The surface that the binder covered on the flagellar protein FliT, from Gammaproteobacteria, was built almost entirely from helices. Along it, a tryptophan and several aliphatic side chains lay among glutamates, glutamines and arginines, so that nonpolar patches were never far from a charge. The binder was a helical minibinder of 79 residues.

Target sequence: MVVKDDLLEQVLLLTRQMREQAQQAAWEEAERTEVQRSRLIAECFDGEEAFGDQMLAANKVQEIIRLDTEIMAIGDRSRDEIRTQLNRLQQGRQVAKAYRRFSR

Starting binder sequence: SLKALRDSLSEAARKEAEEAAKEFEDAIKEIEAEGEDNDELVVKVFDELSDEYPGPIAQFALLAIAKKLIEEQKKKLAQ

Co-folded model of the target and the binder:
């Protein structure tokens, strides 16, 4: 039915939105988008109904998987960047502590 | 029905993310309570929780908390 095909298209659109949110490090927004997407995925596969255009649906599923892979890779790079930023903060605190002790 | 079962599975994923976030926030408070900011320990806990809670919602929640913490610490150092 067309309804199930529409749900899959909405899943794809939310996945693309989530990729953009990940690219902008908007992780709180990405979390909310994934919650939405999870509900639509459950609804999309809840019934016995087949997709109206099975070739198109397969292509959309493949694109969703590709985007998910990209999103997780962005997440991995963000973890590396978080380590770098925290290391910079730690170094700044140590310099500030040394400065306060000497400036007396 | 299958819909009710799927809603329950989505609820479990959401609860996993809430648990991961609470554990990270609690760990950050304990580290701060020991009297020194220790960003190396924060990163270690962050990595351990990321491994423990591999679901996407949990991962995004952990990243959101880490980003907020970094932004707050940068403001403190700028003062």

At the outset, the binder made most of its contacts through helices 3 and 4, which met the target around W27 and along the helical stretch from R79 to R93. Each variant below was made from the best design up to that point, called the template, and was compared with it. All structures and effects described here were computed by a predictive model, and none was measured.

## Variant 1: D39P

The model estimated that D39P did not change binding. In helix 3 of the binder, D39 had formed a salt bridge with target R93 and a hydrogen bond to the backbone of target Q90. Proline gave up both and simply rested against Q90. These polar links seemed dispensable, perhaps because water competes well for such groups. The starting design remained the template.

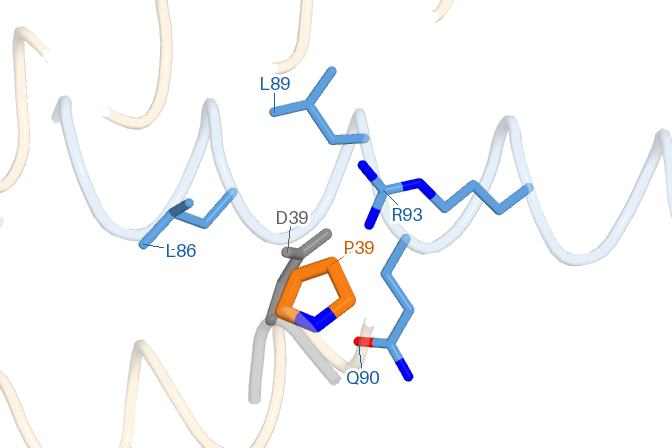
D39P beside target L86, L89, Q90 and R93, with the old side chain in gray, the new one in orange and target residues in blue. Only one of the repeated predictions is pictured each time, with dashes for its possible hydrogen bonds; the discussion ignores those that don't recur across predictions.

## Variant 2: V43I

Once V43I was introduced, the binder was predicted to be neither tighter nor weaker. Valine at this helix 3 position had touched target R83 and L86, whereas isoleucine touched only L86. The extra carbon found no new partner, and the substitution was not kept.

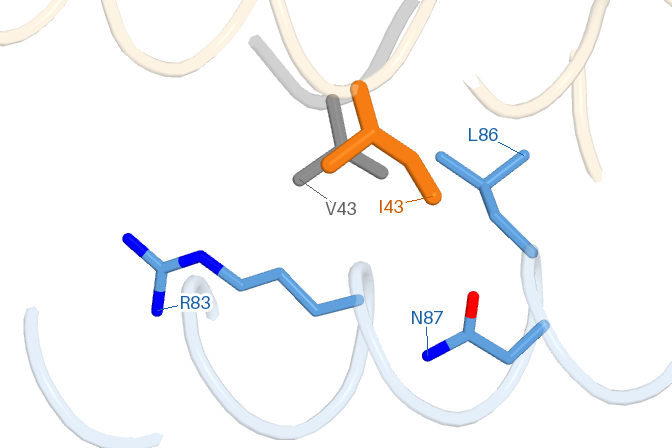
V43I with target R83, L86 and N87.

## Variant 3: S50P+K74A

The predicted affinity of S50P+K74A, set against the template, came out behind. Binder S50 had lain against target R79, while binder K74, in helix 4, had only grazed target Q85 and L89. The variant could not be placed reliably on the target, so its contacts were unknown. Proline lacks the amide hydrogen that a helix uses for bonding and may have disturbed helix 3, but the two substitutions were not tested apart. Both were dropped.

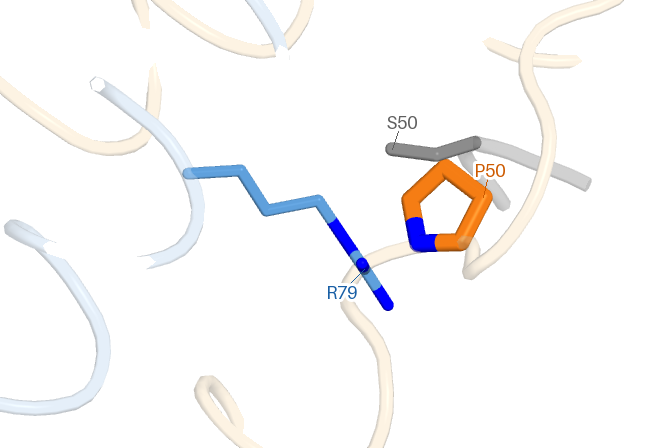
S50P next to target R79.

## Variant 4: E36D

By the model's estimate, E36D left binding unchanged. This binder loop residue had made glancing contact with target K97, and the shorter aspartate made equally faint contact with target R93. Binder D39 also lost its hydrogen bond to the backbone of target Q90, again without apparent cost. The template kept its glutamate.

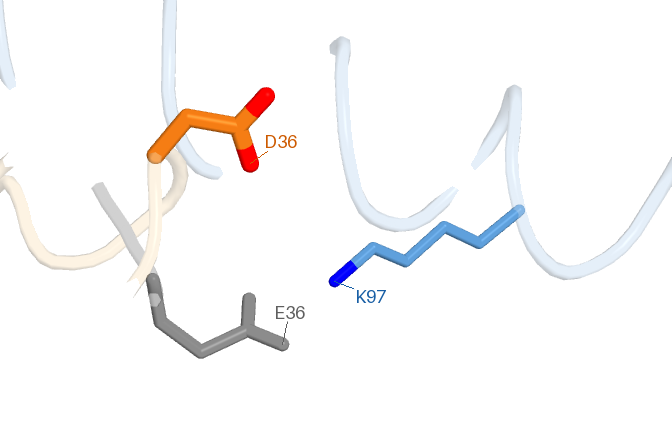
E36D and target K97.

## Variant 5: L2F+L9H

With L2F+L9H in place, the design became a tighter binder in the prediction. Neither leucine, both in helix 1, had held a steady contact with the target. The new F2 settled against target F45, F51 and V61, a nonpolar cluster well suited to an aromatic ring. Binder H9 formed hydrogen bonds with target E34 and R37 and lay along R37, S38 and I41, its ring offering both polar atoms and a flat face.

Helix 1 thus gained a hydrophobic and a polar attachment together, and the benefit could not be divided between them. This variant became the template.

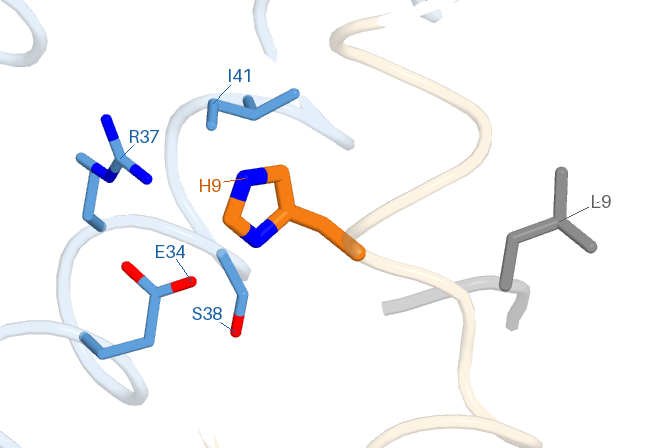
L9H among target E34, R37, S38 and I41, with the old binder laid onto the new pose.

## Variant 6: A64L

Set against the new template, the computed affinity of A64L fell far behind. The methyl group of binder A64, in helix 4, had fitted against target W27 and E28. With leucine there, the model found no dependable arrangement of the complex. The likeliest reading was that the helices approached too closely at this point to admit a larger side chain. Alanine stayed.

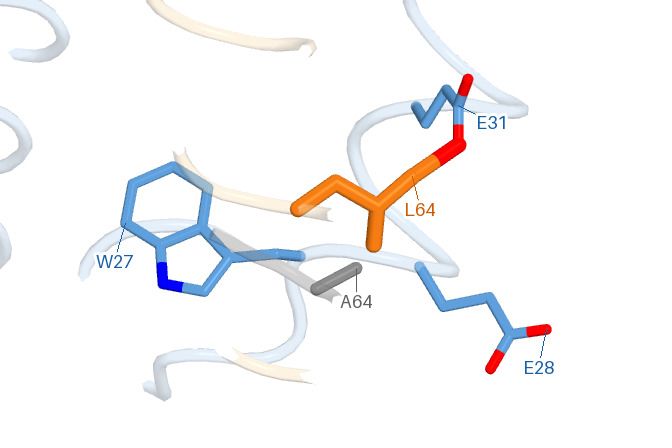
A64L facing target W27, E28 and E31.

## Variant 7: E40L

The model indicated that E40L made no difference to binding. Binder E40, in helix 3, had only brushed target Q90, and leucine leaned on it more fully. Covering a polar glutamine probably offered little hydrophobic reward, and the substitution was not carried forward.

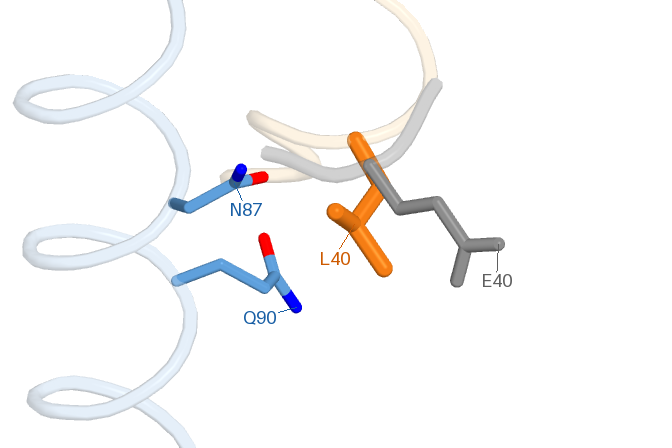
E40L near target N87 and Q90.

## Variant 8: P56I+I70V

Once P56I+I70V was introduced, the binder was predicted to hold more tightly. Near the start of helix 4, P56 had touched target M72, and isoleucine reached target D68 as well. Farther along, binder I70 had contacted target I82, Q85, L86 and L89, of which the smaller valine kept Q85 and L86.

Neighboring contacts shifted too: binder V43, F60 and L63 picked up target R83, M18 and G75, respectively, while binder D47 lost its packing against target R83 and binder F60 left target A30. More bulk at one end and less at the other may have seated the helix better, though neither substitution was isolated. Both entered the template.

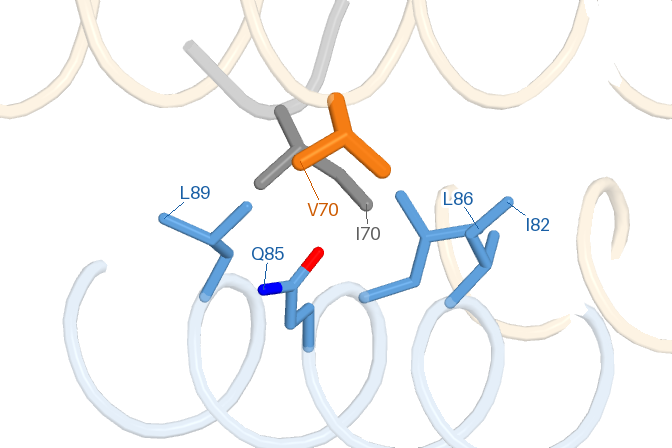
I70V with target I82, Q85, L86 and L89.

## Variant 9: V43A

The modelled affinity of V43A came out ahead of the template's. Alanine kept the valine's contact with target L86 and relinquished target R83. Polar links appeared around it, including a salt bridge from binder E36 to target K97 and hydrogen bonds from the backbones of binder E40 and D47 to target Q90 and R79, respectively.

Isoleucine had also lost the R83 contact, without benefit, so that loss alone was an unlikely explanation. More plausibly, a small side chain let helix 3 settle closer to the target. V43A was retained.

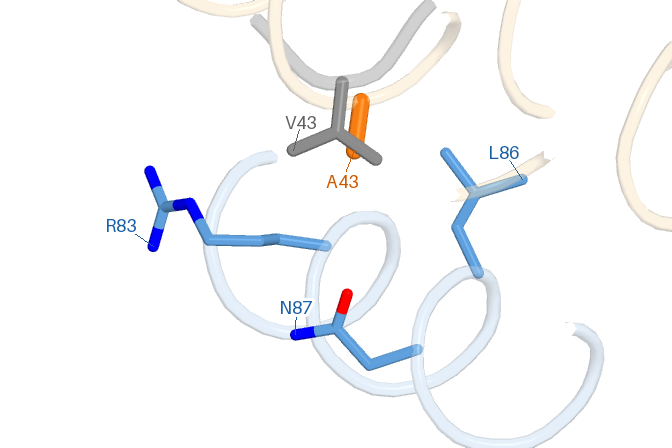
V43A opposite target R83, L86 and N87.

## Variant 10: F60I

The model estimated that F60I boosted binding. In helix 4, the phenylalanine had spread across target M18, W27, E31, E34 and I71, whereas isoleucine met only A30 and E31. Meanwhile binder A64, K68 and L77 gained packing against target E31, E28 and R93, respectively, and binder L5 and L63 lost it against target I41 and R79.

A wider reach had therefore not meant a better fit. The ring may have propped the helices apart where a compact branched residue let them close. F60I joined the template.

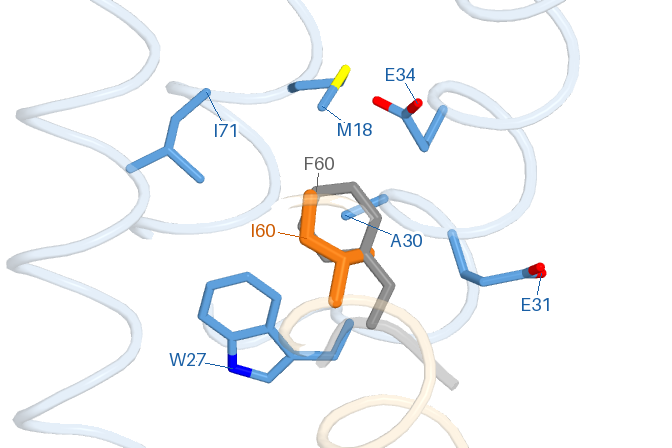
F60I amid target M18, W27, A30, E31, E34 and I71.

## Variant 11: L63Y

With L63Y, the design became a far weaker binder in the prediction. Binder L63, in helix 4, had nestled among target W27, G75 and S78. Tyrosine still touched W27 and G75, exchanged S78 for R79, and formed a hydrogen bond to the G75 backbone, while binder K74 parted from target L89. The contacts alone did not explain so large a penalty, although the long, rigid ring may have fitted poorly in a hollow that suited leucine. The template was unchanged.

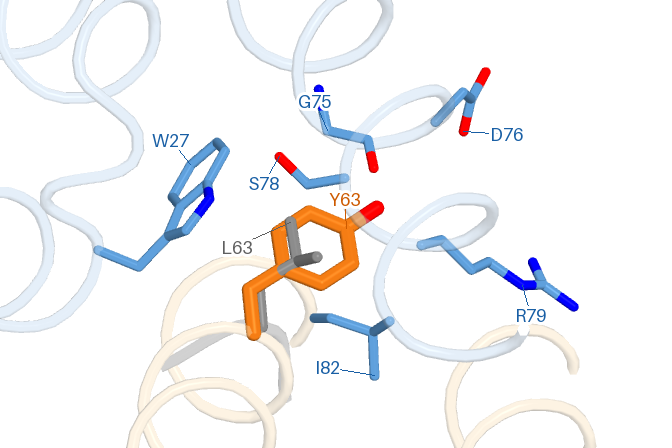
L63Y with target W27, G75, D76, S78, R79 and I82.

## Variant 12: D37S+I60F

In predicted affinity, D37S+I60F trailed the template. Binder loop residue D37 had rested on target R93, and serine only skimmed Q90 and R93. The restored binder F60 returned to target M18, W27, E34 and I71. Although binder L5 and K67 gained contacts, the packing that A64 and K68 had acquired with isoleucine disappeared, as did the hydrogen bond from binder Q73 to target R93.

Phenylalanine had already compared unfavorably with isoleucine on its own, so its return was probably enough to account for the decline. The share of D37S was unknown, and neither was kept.

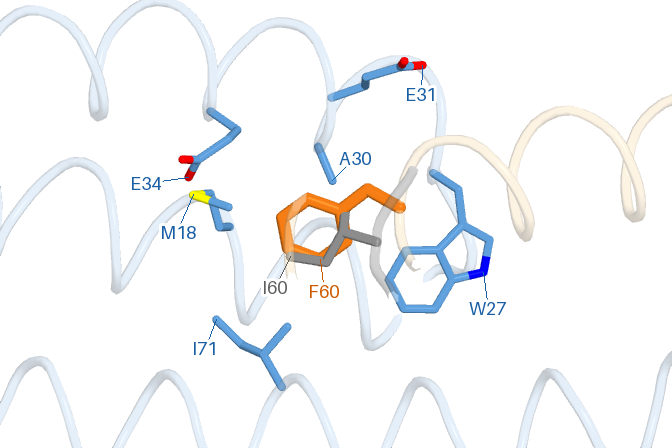
I60F amid target M18, W27, A30, E31, E34 and I71.

## Variant 13: N38F

According to the model, N38F did not alter binding. The asparagine in this binder loop had scarcely reached target Q90, and phenylalanine remained at the fringe of Q90 and R93. Nearby, binder D39 gained a contact while D37 and E40 loosened their hold. The ring apparently found nowhere to bury itself, and asparagine was retained.

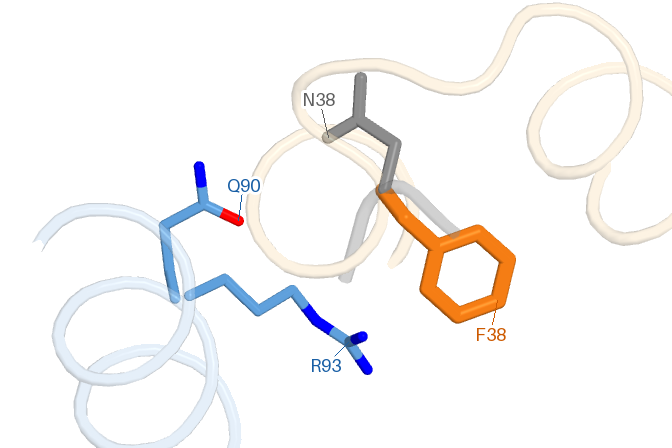
N38F near target Q90 and R93.

## Variant 14: S50E+Q59W

Once S50E+Q59W was introduced, the binder was expected to be weaker. In helix 3, glutamate turned the serine's contact with target R79 into a salt bridge, but brought its charge close to target D76. In helix 4, Q59 had touched target M72, and tryptophan extended over M72, G75, D76 and R79, with a hydrogen bond to the M72 backbone.

Binder L63 gained target R79, but binder F46 lost target I82, and the backbone of binder D47 lost its bond to R79. Charge repulsion, crowding by the indole, or both could have outweighed the additions. The pair was set aside.

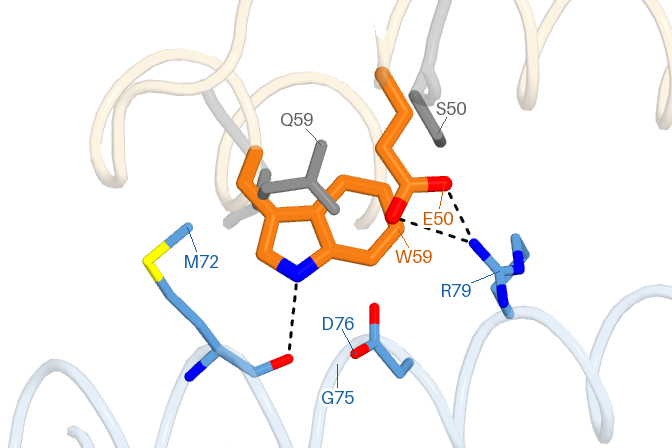
Q59W and S50E with target M72, G75, D76 and R79.

## Variant 15: F46E

The computed affinity of F46E, compared with the template's, came out far behind. The ring of binder F46, in helix 3, had lain against target R79 and I82, whereas glutamate made only marginal contact with R83 and N87. The interface rearranged: binder V42 and V45 moved onto target L86, and even the distant binder H9 lost its hydrogen bond to target E34. A carboxylate apparently could not replace nonpolar packing, despite the arginines close by. Phenylalanine stayed.

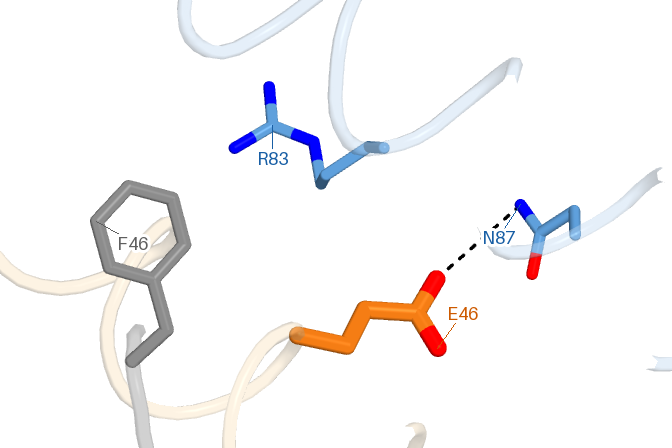
F46E beside target R83 and N87, with the old binder laid onto the new pose.

## Variant 16: E36Y

The model estimated that E36Y left binding where it was. Binder E36 had by now formed a salt bridge with target K97, while tyrosine found no lasting partner, and binder L77 slipped away from target R93. As with the earlier aspartate, this loop position seemed to contribute little. The substitution was not adopted.

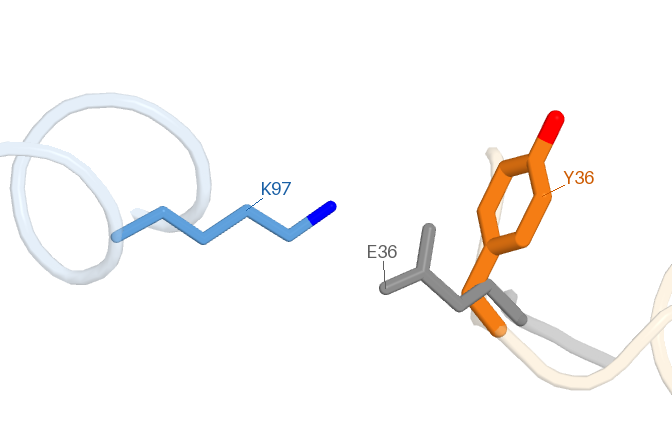
E36Y and target K97.

## Variant 17: D39E+I56Q

With D39E+I56Q, the binder was modelled as neither tighter nor weaker. Binder E39 preserved the aspartate's links to target L86, Q90 and R93 and added L89. Binder Q56 lay against target D68 and M72, as isoleucine had, and added a hydrogen bond to D68. Both largely reproduced existing contacts, which may explain the even result, although opposing effects could have cancelled. The template stood.

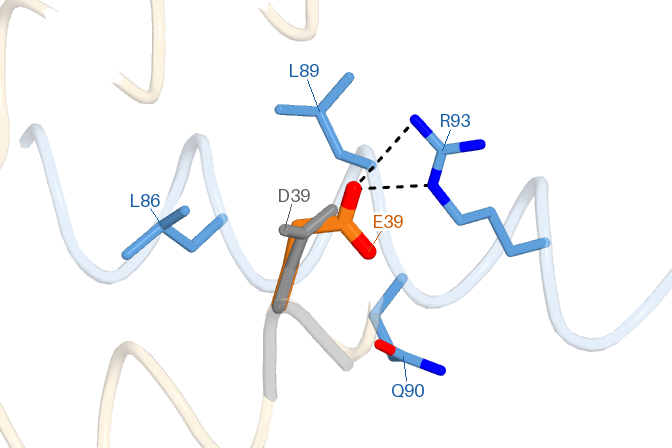
D39E with target L86, L89, Q90 and R93.

The best design overall was variant 10, carrying L2F+L9H+V43A+P56I+F60I+I70V. Its predicted binding was far better than that of the starting design, and its interface was modelled with confidence.

Final binder sequence: SFKALRDSHSEAARKEAEEAAKEFEDAIKEIEAEGEDNDELVAKVFDELSDEYPGIIAQIALLAIAKKLVEEQKKKLAQ

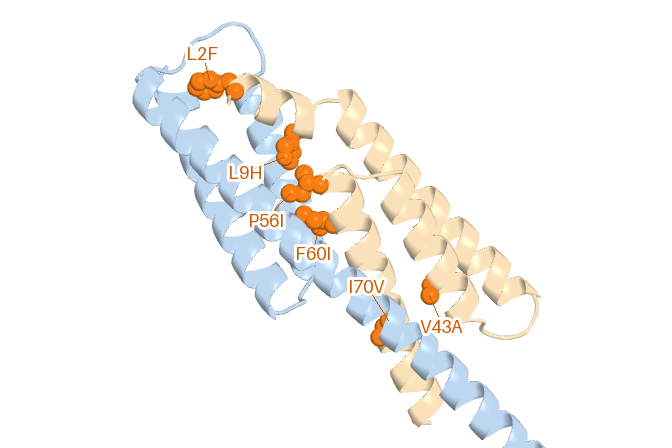
The final complex, with the target in pale blue, the binder in pale orange and the side chains that differ from the start as orange spheres.

Taken together, the predictions favored a binder with a closely fitted nonpolar center on helices 3 and 4. That meant an aromatic F46 against target R79 and I82, an aliphatic L63 beside target W27, and a small A64 against the same tryptophan. They also preferred modest size nearby, with alanine at binder position 43 and isoleucine at 60. Aromatic F2 with hydrogen-bonding H9 extended the interface along helix 1, and I56 with V70 suited helix 4, each supported only as a pair.

Binder positions 36 and 38 to 40 tolerated the substitutions tried and gained nothing from them. The predictions most strongly disfavored added bulk at 63 or 64 and a negative charge at 46, and they also went against both pairs that replaced S50. On this surface, side chains that appeared to let the helices sit close together were favored over larger ones that merely touched more of the target.